User: What surface does this antibody Fv cover on its target, the bacterial PTS system D-mannitol-specific IIA component (Fru family)?

Target: MTIFNAGNINLTTDANSVKDAIITVGKLLSDNGYVDVGYIDAMLKREGVISTYVGNGVAVPHGIAGSDGLIFKSGISLIRLPHGIKWSDDDEARIIIGIAGKDGTHMDILGKIAMVCSDEDNVEKLLNAESAEEIVKIFEEYEE

Starting Fv: VH: QVQLQESGPGLVKPSQTLSLTCSFSGFSLSDLGYGFGWIRQPSGKGLEWLAYIDYEDFTFYNPSLKSRLTISKDTSKNQVSLKITSVTAADTAVYFCARADGTAFKYWGQGTLVTVSS VL: DIQMTQSTSSLSASVGDRVTITCRASQRIGNRLAWYQQKPGKAVKLLIYYASRLESGVPSRFSGSGSGTDYTLTISSLQQEDFATYFCQQSTFFISTFGQGTKLEIK

Here is the predicted structure of the unmutated complex.
Amino acid sequence: MTIFNAGNINLTTDANSVKDAIITVGKLLSDNGYVDVGYIDAMLKREGVISTYVGNGVAVPHGIAGSDGLIFKSGISLIRLPHGIKWSDDDEARIIIGIAGKDGTHMDILGKIAMVCSDEDNVEKLLNAESAEEIVKIFEEYEE
Amino acid sequence: QVQLQESGPGLVKPSQTLSLTCSFSGFSLSDLGYGFGWIRQPSGKGLEWLAYIDYEDFTFYNPSLKSRLTISKDTSKNQVSLKITSVTAADTAVYFCARADGTAFKYWGQGTLVTVSS
Amino acid sequence: DIQMTQSTSSLSASVGDRVTITCRASQRIGNRLAWYQQKPGKAVKLLIYYASRLESGVPSRFSGSGSGTDYTLTISSLQQEDFATYFCQQSTFFISTFGQGTKLEIK
């Protein structure tokens, strides 16, 4: 099942803080019909528990436990920040992927993201991609 | 104060399923932000990470062993468990459970030896 | 899979020596690097997390450094109790890999 849609990818946006980045990827999910707008606040609350930064300049914001009722369908949003932002004192994020996982699909979505993004060469391809469609193709090479 | 204790069968026959339990004191699984891992060490060898379960119950497995591993939590018993199916002599090791506060394993059990022998 | 290499499997040193143990990752892992100490009959002990942060209760003679792919654990003045095996560990994307270990022995 593909959860990567070029319409959810924005390569021309900007973000100056963790909060701004989470709001931006959450708005992509909301504006494109994946989640209720209240999911954005659930994503902000989740980040406050323990960071969603996972390594290699990648963060994966998603809603706090109990927010599944705000998800209409499964999908991801993605923004790219060419200069990066401090995600914490120790972490800098350049690719921010918002996750909506209806009916417990968060684990499958995170697994696919990890398969791609744990390889630094793939992260470099994502950073150098010239279109949203190219980003989708990179993720599709690892789908079964 | 924080203590982890592994419990296992000691001896398992080849092809059987190995079941391990990690019991905790000094905190509750219902506390936010803790993840739990299983690590093993064959005699005279290094540490091999097996599995991790985060505070949201997302599970992650060593890719070379993934088809044989299941990690789970039981919040009511304050326990984390690991199952390894179809064991062989290569699974003979000391098995550790550990709690992660963030990305590193801060608290470890003392380990339990499991021997796979026909 | 990210491979973690500790090129030195054993190292001999004397009390009071400055000791450096190295660890190399097969790709960049940023600060997702930890160091552990293992002694026979004792629980494994976390020394360093986030590549360079000292865990609470760990003596200040231990320090970690490095970024990208190359990381070091330094013991500034070796004590008798520091003879042990040392492991590095990466934990990017919740998938952990340990180095093979470096056994530090008394000379």

Advisor: It covers a patch made mostly of helices and loops. VH meets target residues including Arg46, Val49, Ile50, Met107 and Leu110. VL lies over the target's Tyr53 to Asn56 loop, the helix bearing Ala114 and Ser118, and the acidic Asp90, Asp91 and Glu120. Numbering runs sequentially along each chain, without an antibody scheme. All structures and binding effects here are computed by a model, not measured.

User: What does VL F93L do, in CDR-L3?

Advisor: This variant is predicted to bind worse than the start, which stays the baseline. VL Phe93 forms a backbone hydrogen bond with target Val54 and nestles among Val54, Gly55, Asn56, Val58, Ala114, Cys117 and Ser118. Leucine may fill that space less well in this Fv, but there is no reliable structure to check.

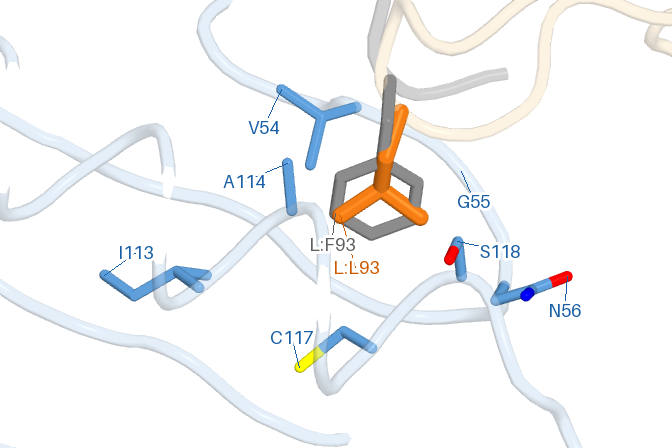
VL F93L beside target Val54, Asn56, Ala114 and Cys117, with the old side chain gray, the new one orange and target residues blue. The close-ups each come from a single predicted structure, whose polar contacts are dashed; the description keeps to bonds found in a majority of the models.

User: And VH F60D, in CDR-H2?

Advisor: It is computed to be strongly unfavorable. VH Phe60 rests against target Leu110. The aspartate cannot be placed with confidence, but a charge beside that hydrocarbon side chain would plausibly shed water without finding a partner.

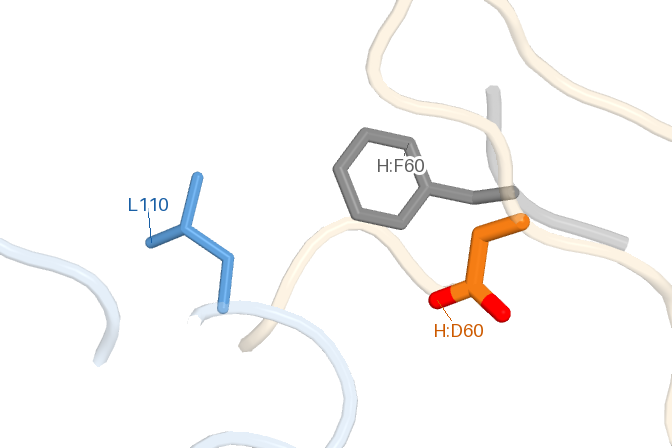
VH F60D next to target Leu110.

User: How does VL R32Q fare, in CDR-L1?

Advisor: It underperforms by a wide margin in silico. VL Arg32 lies against target Tyr53 and forms a salt bridge with Asp91. The variant's geometry is uncertain, but shorter, neutral glutamine cannot keep the charge pair, which may explain the drop.

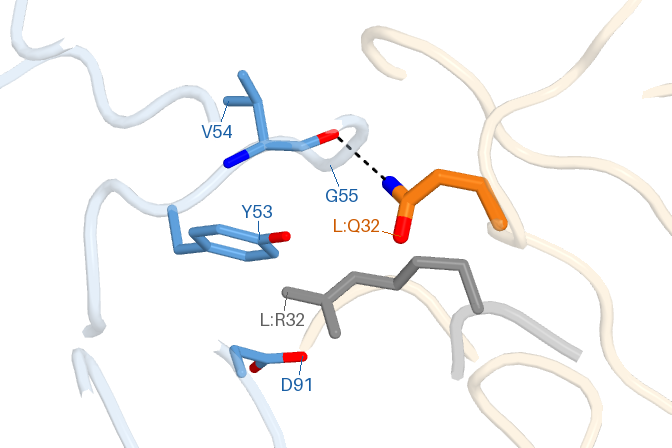
VL R32Q with target Tyr53 and Asp91.

User: What about VL F93T?

Advisor: By the model, this variant is far less likely to bind. Threonine is small, polar and branched near the backbone, so it probably cannot span the gap between target Val54 and Cys117 as phenylalanine does. That is an inference from chemistry, since no dependable pose emerges.

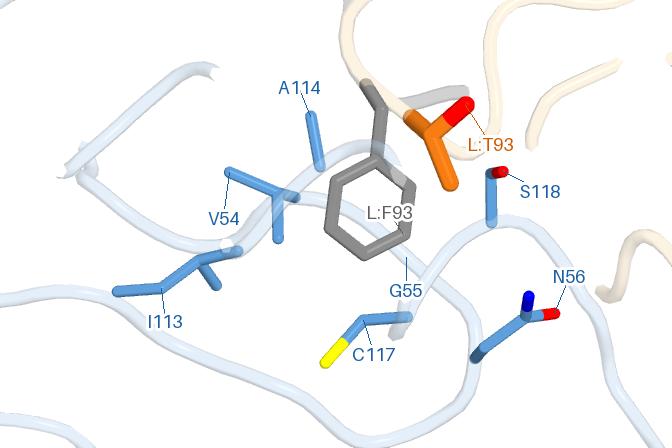
VL F93T among target Val54, Asn56, Ala114 and Cys117.

User: What happens with VH F58R, in CDR-H2?

Advisor: It is far inferior by the score. VH Phe58 contacts target His106, Met107 and Leu110, a largely nonpolar surface. Where arginine would sit is unresolved, though its charged tip seems a poor substitute for the ring there.

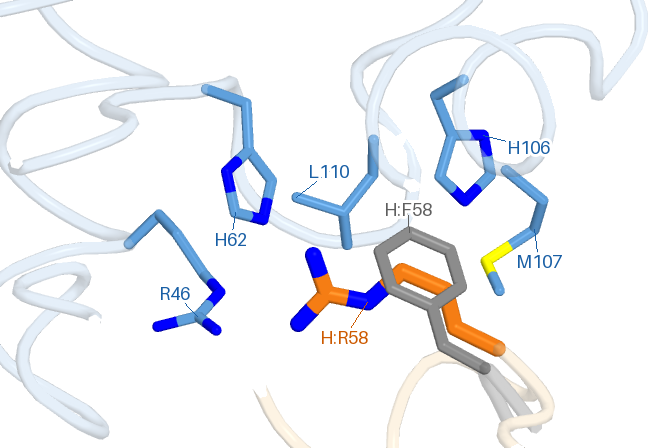
VH F58R with target Arg46, His106, Met107 and Leu110.

User: And VH Y55S, in the same loop?

Advisor: Predicted binding is worse. VH Tyr55 covers target Arg46, Val49 and Ile50. Serine keeps a hydroxyl but lacks the ring, so it presumably leaves that patch uncovered, although the model gives no trustworthy arrangement.

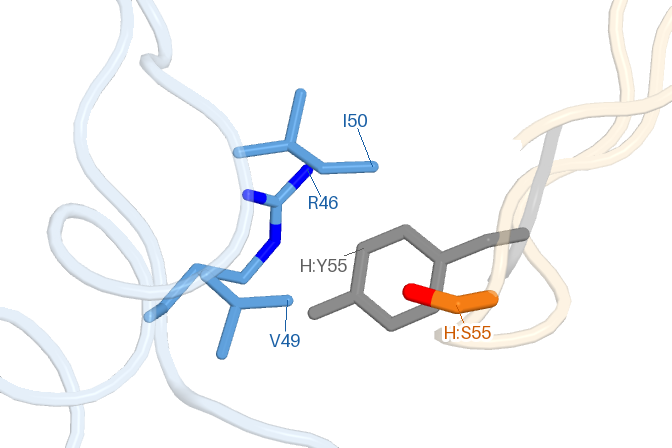
VH Y55S facing target Arg46, Val49 and Ile50.

User: How does VL F93M compare?

Advisor: It underperforms the baseline in silico, with no well-defined pose. Like leucine, methionine costs less than threonine, suggesting that nonpolar bulk partly replaces the ring's contacts with the target's Val54 loop and the adjacent helix.

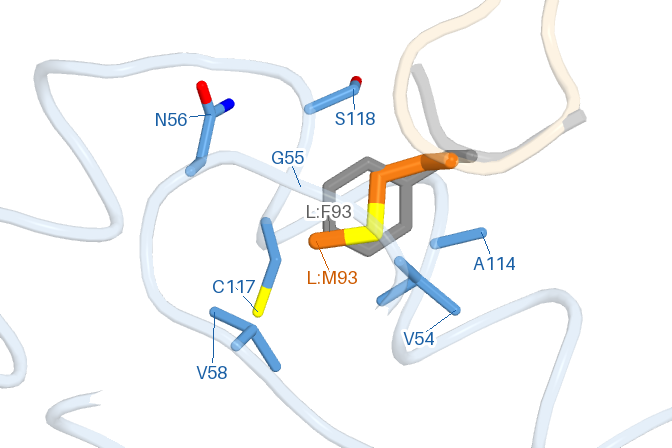
VL F93M among target Val54, Val58, Ala114 and Cys117.

User: What does VL Q27N do, in CDR-L1?

Advisor: The substitution is computed to be unfavorable, so the start remains the baseline. VL Gln27 hydrogen-bonds to the backbone of target Ser118 and leans on Glu120. Asparagine carries the same amide on a chain one carbon shorter and may not reach, though its placement is uncertain.

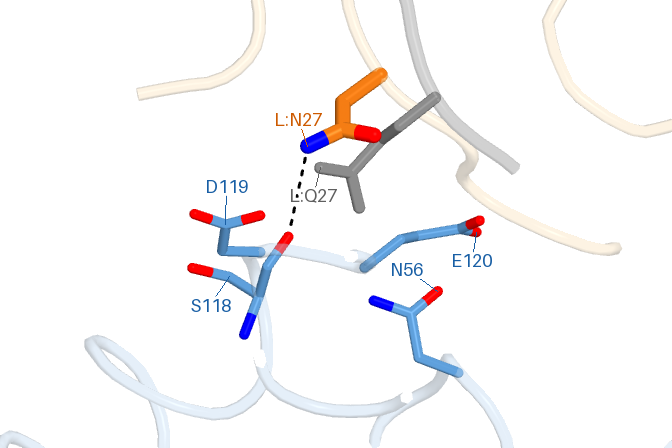
VL Q27N near target Ser118, Asp119 and Glu120.

User: What about VH Y55F?

Advisor: This variant is predicted to bind better and becomes the baseline. Phenylalanine covers target Arg46, Val49 and Ile50 just as tyrosine does, while elsewhere VL Tyr50 loses contact with target Asp90. Together with the serine variant, this suggests that the ring is the useful part. A hydroxyl may be costly on this mostly nonpolar patch, but the contacts alone do not explain the gain.

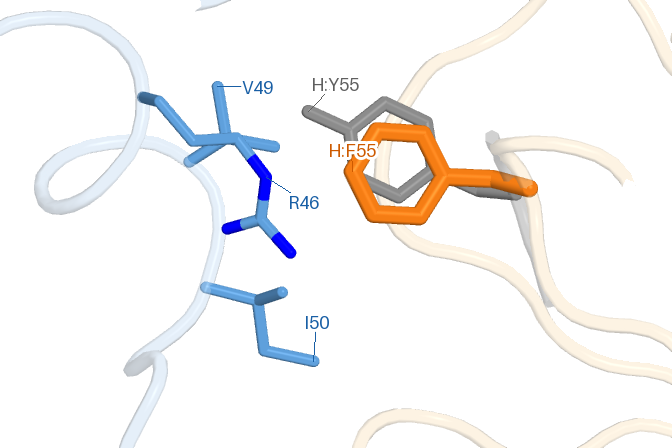
VH Y55F facing target Arg46, Val49 and Ile50.

User: With VH Y55F in place, what does VL F93L do?

Advisor: It is inferior by the score and is not kept. VL Leu93 retains the backbone hydrogen bond to target Val54 and most of the ring's neighbors, but misses Val58.

Elsewhere, VH Phe58, Phe60 and Pro63 gain contacts with target His62, Ala114 and Met115, respectively. VH Leu32 leaves target Val49, and VL Arg53 loses a salt bridge that it makes with target Asp89 in this baseline. The losses apparently outweigh the gains.

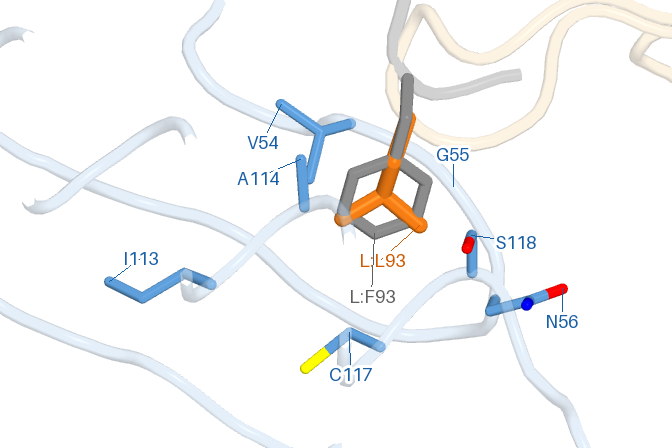
VL F93L with target Val54, Asn56, Ala114 and Ser118.

User: And VH F60I?

Advisor: It outperforms the baseline in silico and is carried forward with VH Y55F. Whereas VH Phe60 sits against target Leu110, isoleucine only grazes Ala114. VL Gln27 gains a hydrogen bond to the backbone of target Glu120, while VH Phe58 loses target His106 and VL Arg53 loses its bridge to target Asp89.

With so little direct contact, the benefit may come from a smaller side chain letting the Fv settle differently. Aspartate is also smaller, so staying nonpolar seems to matter too.

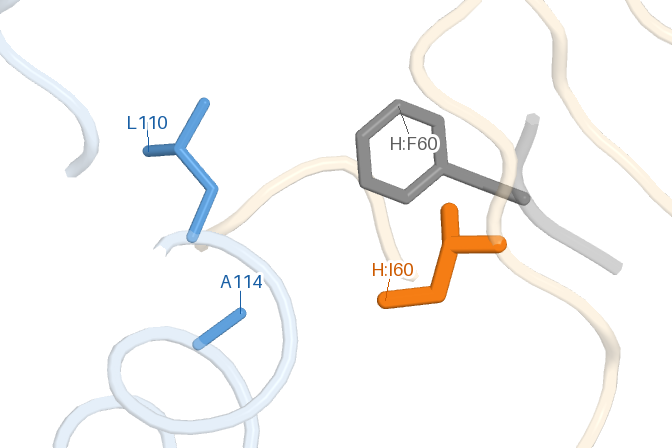
VH F60I near target Leu110 and Ala114.

User: How does VH E56D fare, in CDR-H2?

Advisor: It is predicted to bind far worse. VH Glu56 lies along target Arg46, forms a salt bridge with it and hydrogen-bonds to His62. Aspartate keeps only the salt bridge. VH Phe58 also loses target Met107, and VL Phe93 loses target Asn56. Charge alone appears insufficient: glutamate's extra carbon probably lets it reach both partners.

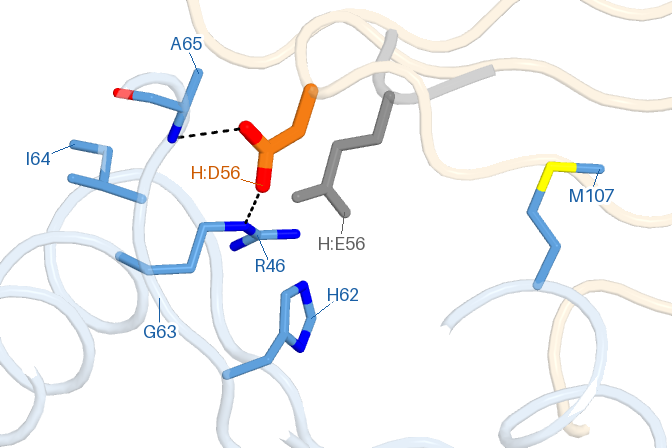
VH E56D with target Arg46, His62 and Met107.

User: What about VL R53H, in CDR-L2?

Advisor: It is computed to be about neutral, and the baseline keeps arginine. The salt bridge from VL Arg53 to target Asp90 becomes a hydrogen bond from histidine, so a polar partner may be enough here.

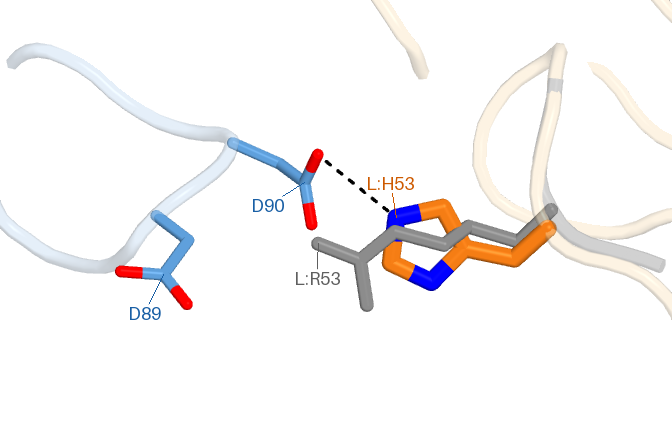
VL R53H beside target Asp89 and Asp90.

User: What does VL F93L do on the VH Y55F + VH F60I baseline?

Advisor: Here the variant is more likely to bind, by the model, and it becomes the baseline. VL Leu93 again keeps the backbone hydrogen bond to target Val54 and gives up Val58. This time nothing is lost elsewhere, and its neighbors gain contacts: VL Thr92 with target Asn56, and VL Phe94 with target Leu110.

The only difference from the previous leucine variant is VH F60I, so the effect at VL 93 depends on VH 60. Perhaps removing the VH ring from target Leu110 lets the leucine-bearing CDR-L3 sit closer.

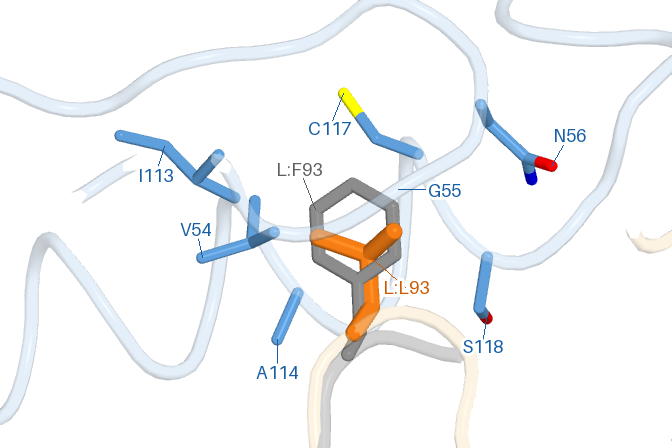
VL F93L amid target Val54, Gly55, Asn56, Ala114 and Cys117.

User: And VL N31R, in CDR-L1?

Advisor: It is roughly level with the baseline by the score, so asparagine stays. VL Asn31 hydrogen-bonds to target Asp91 and the backbone of Asp90. Arginine merely brushes Asp90, and VL Leu93 loses target Asn56. General attraction to the acidic patch might offset those losses, but the contacts do not account for the tie.

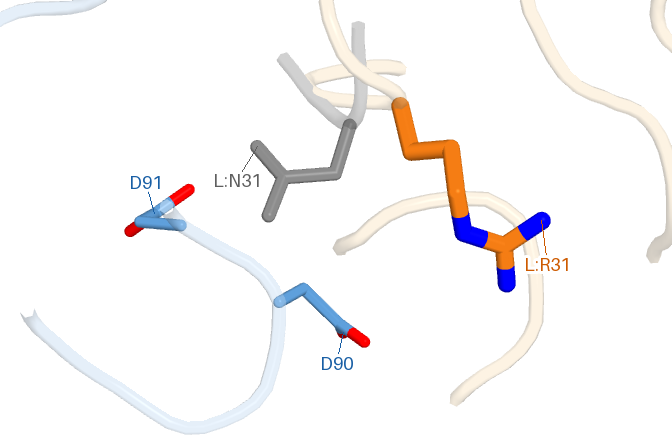
VL N31R beside target Asp90 and Asp91.

User: Which design ranks highest overall?

Advisor: The one carrying VH Y55F + VH F60I + VL F93L. It is predicted to bind far better than the start, and its modelled interface is confident.

Its sequence: VH: QVQLQESGPGLVKPSQTLSLTCSFSGFSLSDLGYGFGWIRQPSGKGLEWLAYIDFEDFTIYNPSLKSRLTISKDTSKNQVSLKITSVTAADTAVYFCARADGTAFKYWGQGTLVTVSS VL: DIQMTQSTSSLSASVGDRVTITCRASQRIGNRLAWYQQKPGKAVKLLIYYASRLESGVPSRFSGSGSGTDYTLTISSLQQEDFATYFCQQSTLFISTFGQGTKLEIK

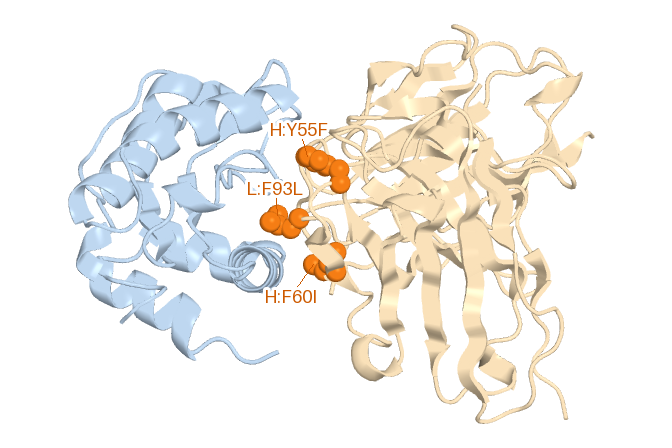
The whole final complex, with the target pale blue, the Fv pale orange and the side chains that differ from the start as orange spheres.

User: What does this target want from a binder?

Advisor: The predictions favor nonpolar side chains over its hydrophobic patches. That means phenylalanine at VH 55 against target Arg46, Val49 and Ile50, and at VH 58 against target Met107 and Leu110. VL 93 needs a sizable hydrophobic residue between the target's Val54 loop and Cys117 helix. Phenylalanine is preferred there when VH 60 is phenylalanine, but leucine paired with isoleucine at VH 60 ranks highest, so the two positions are best chosen together.

They also favor polar side chains with enough reach: VH Glu56 for target Arg46 and His62, VL Arg32 for target Tyr53 and Asp91, and VL Gln27 for the target backbone at Ser118 and Glu120. VL 31 and VL 53 look more tolerant, on one substitution each.

By the model, the things to avoid are aspartate at VH 60, arginine at VH 58, small polar residues at VH 55 or VL 93, loss of the arginine at VL 32, and shorter side chains at VH 56 or VL 27.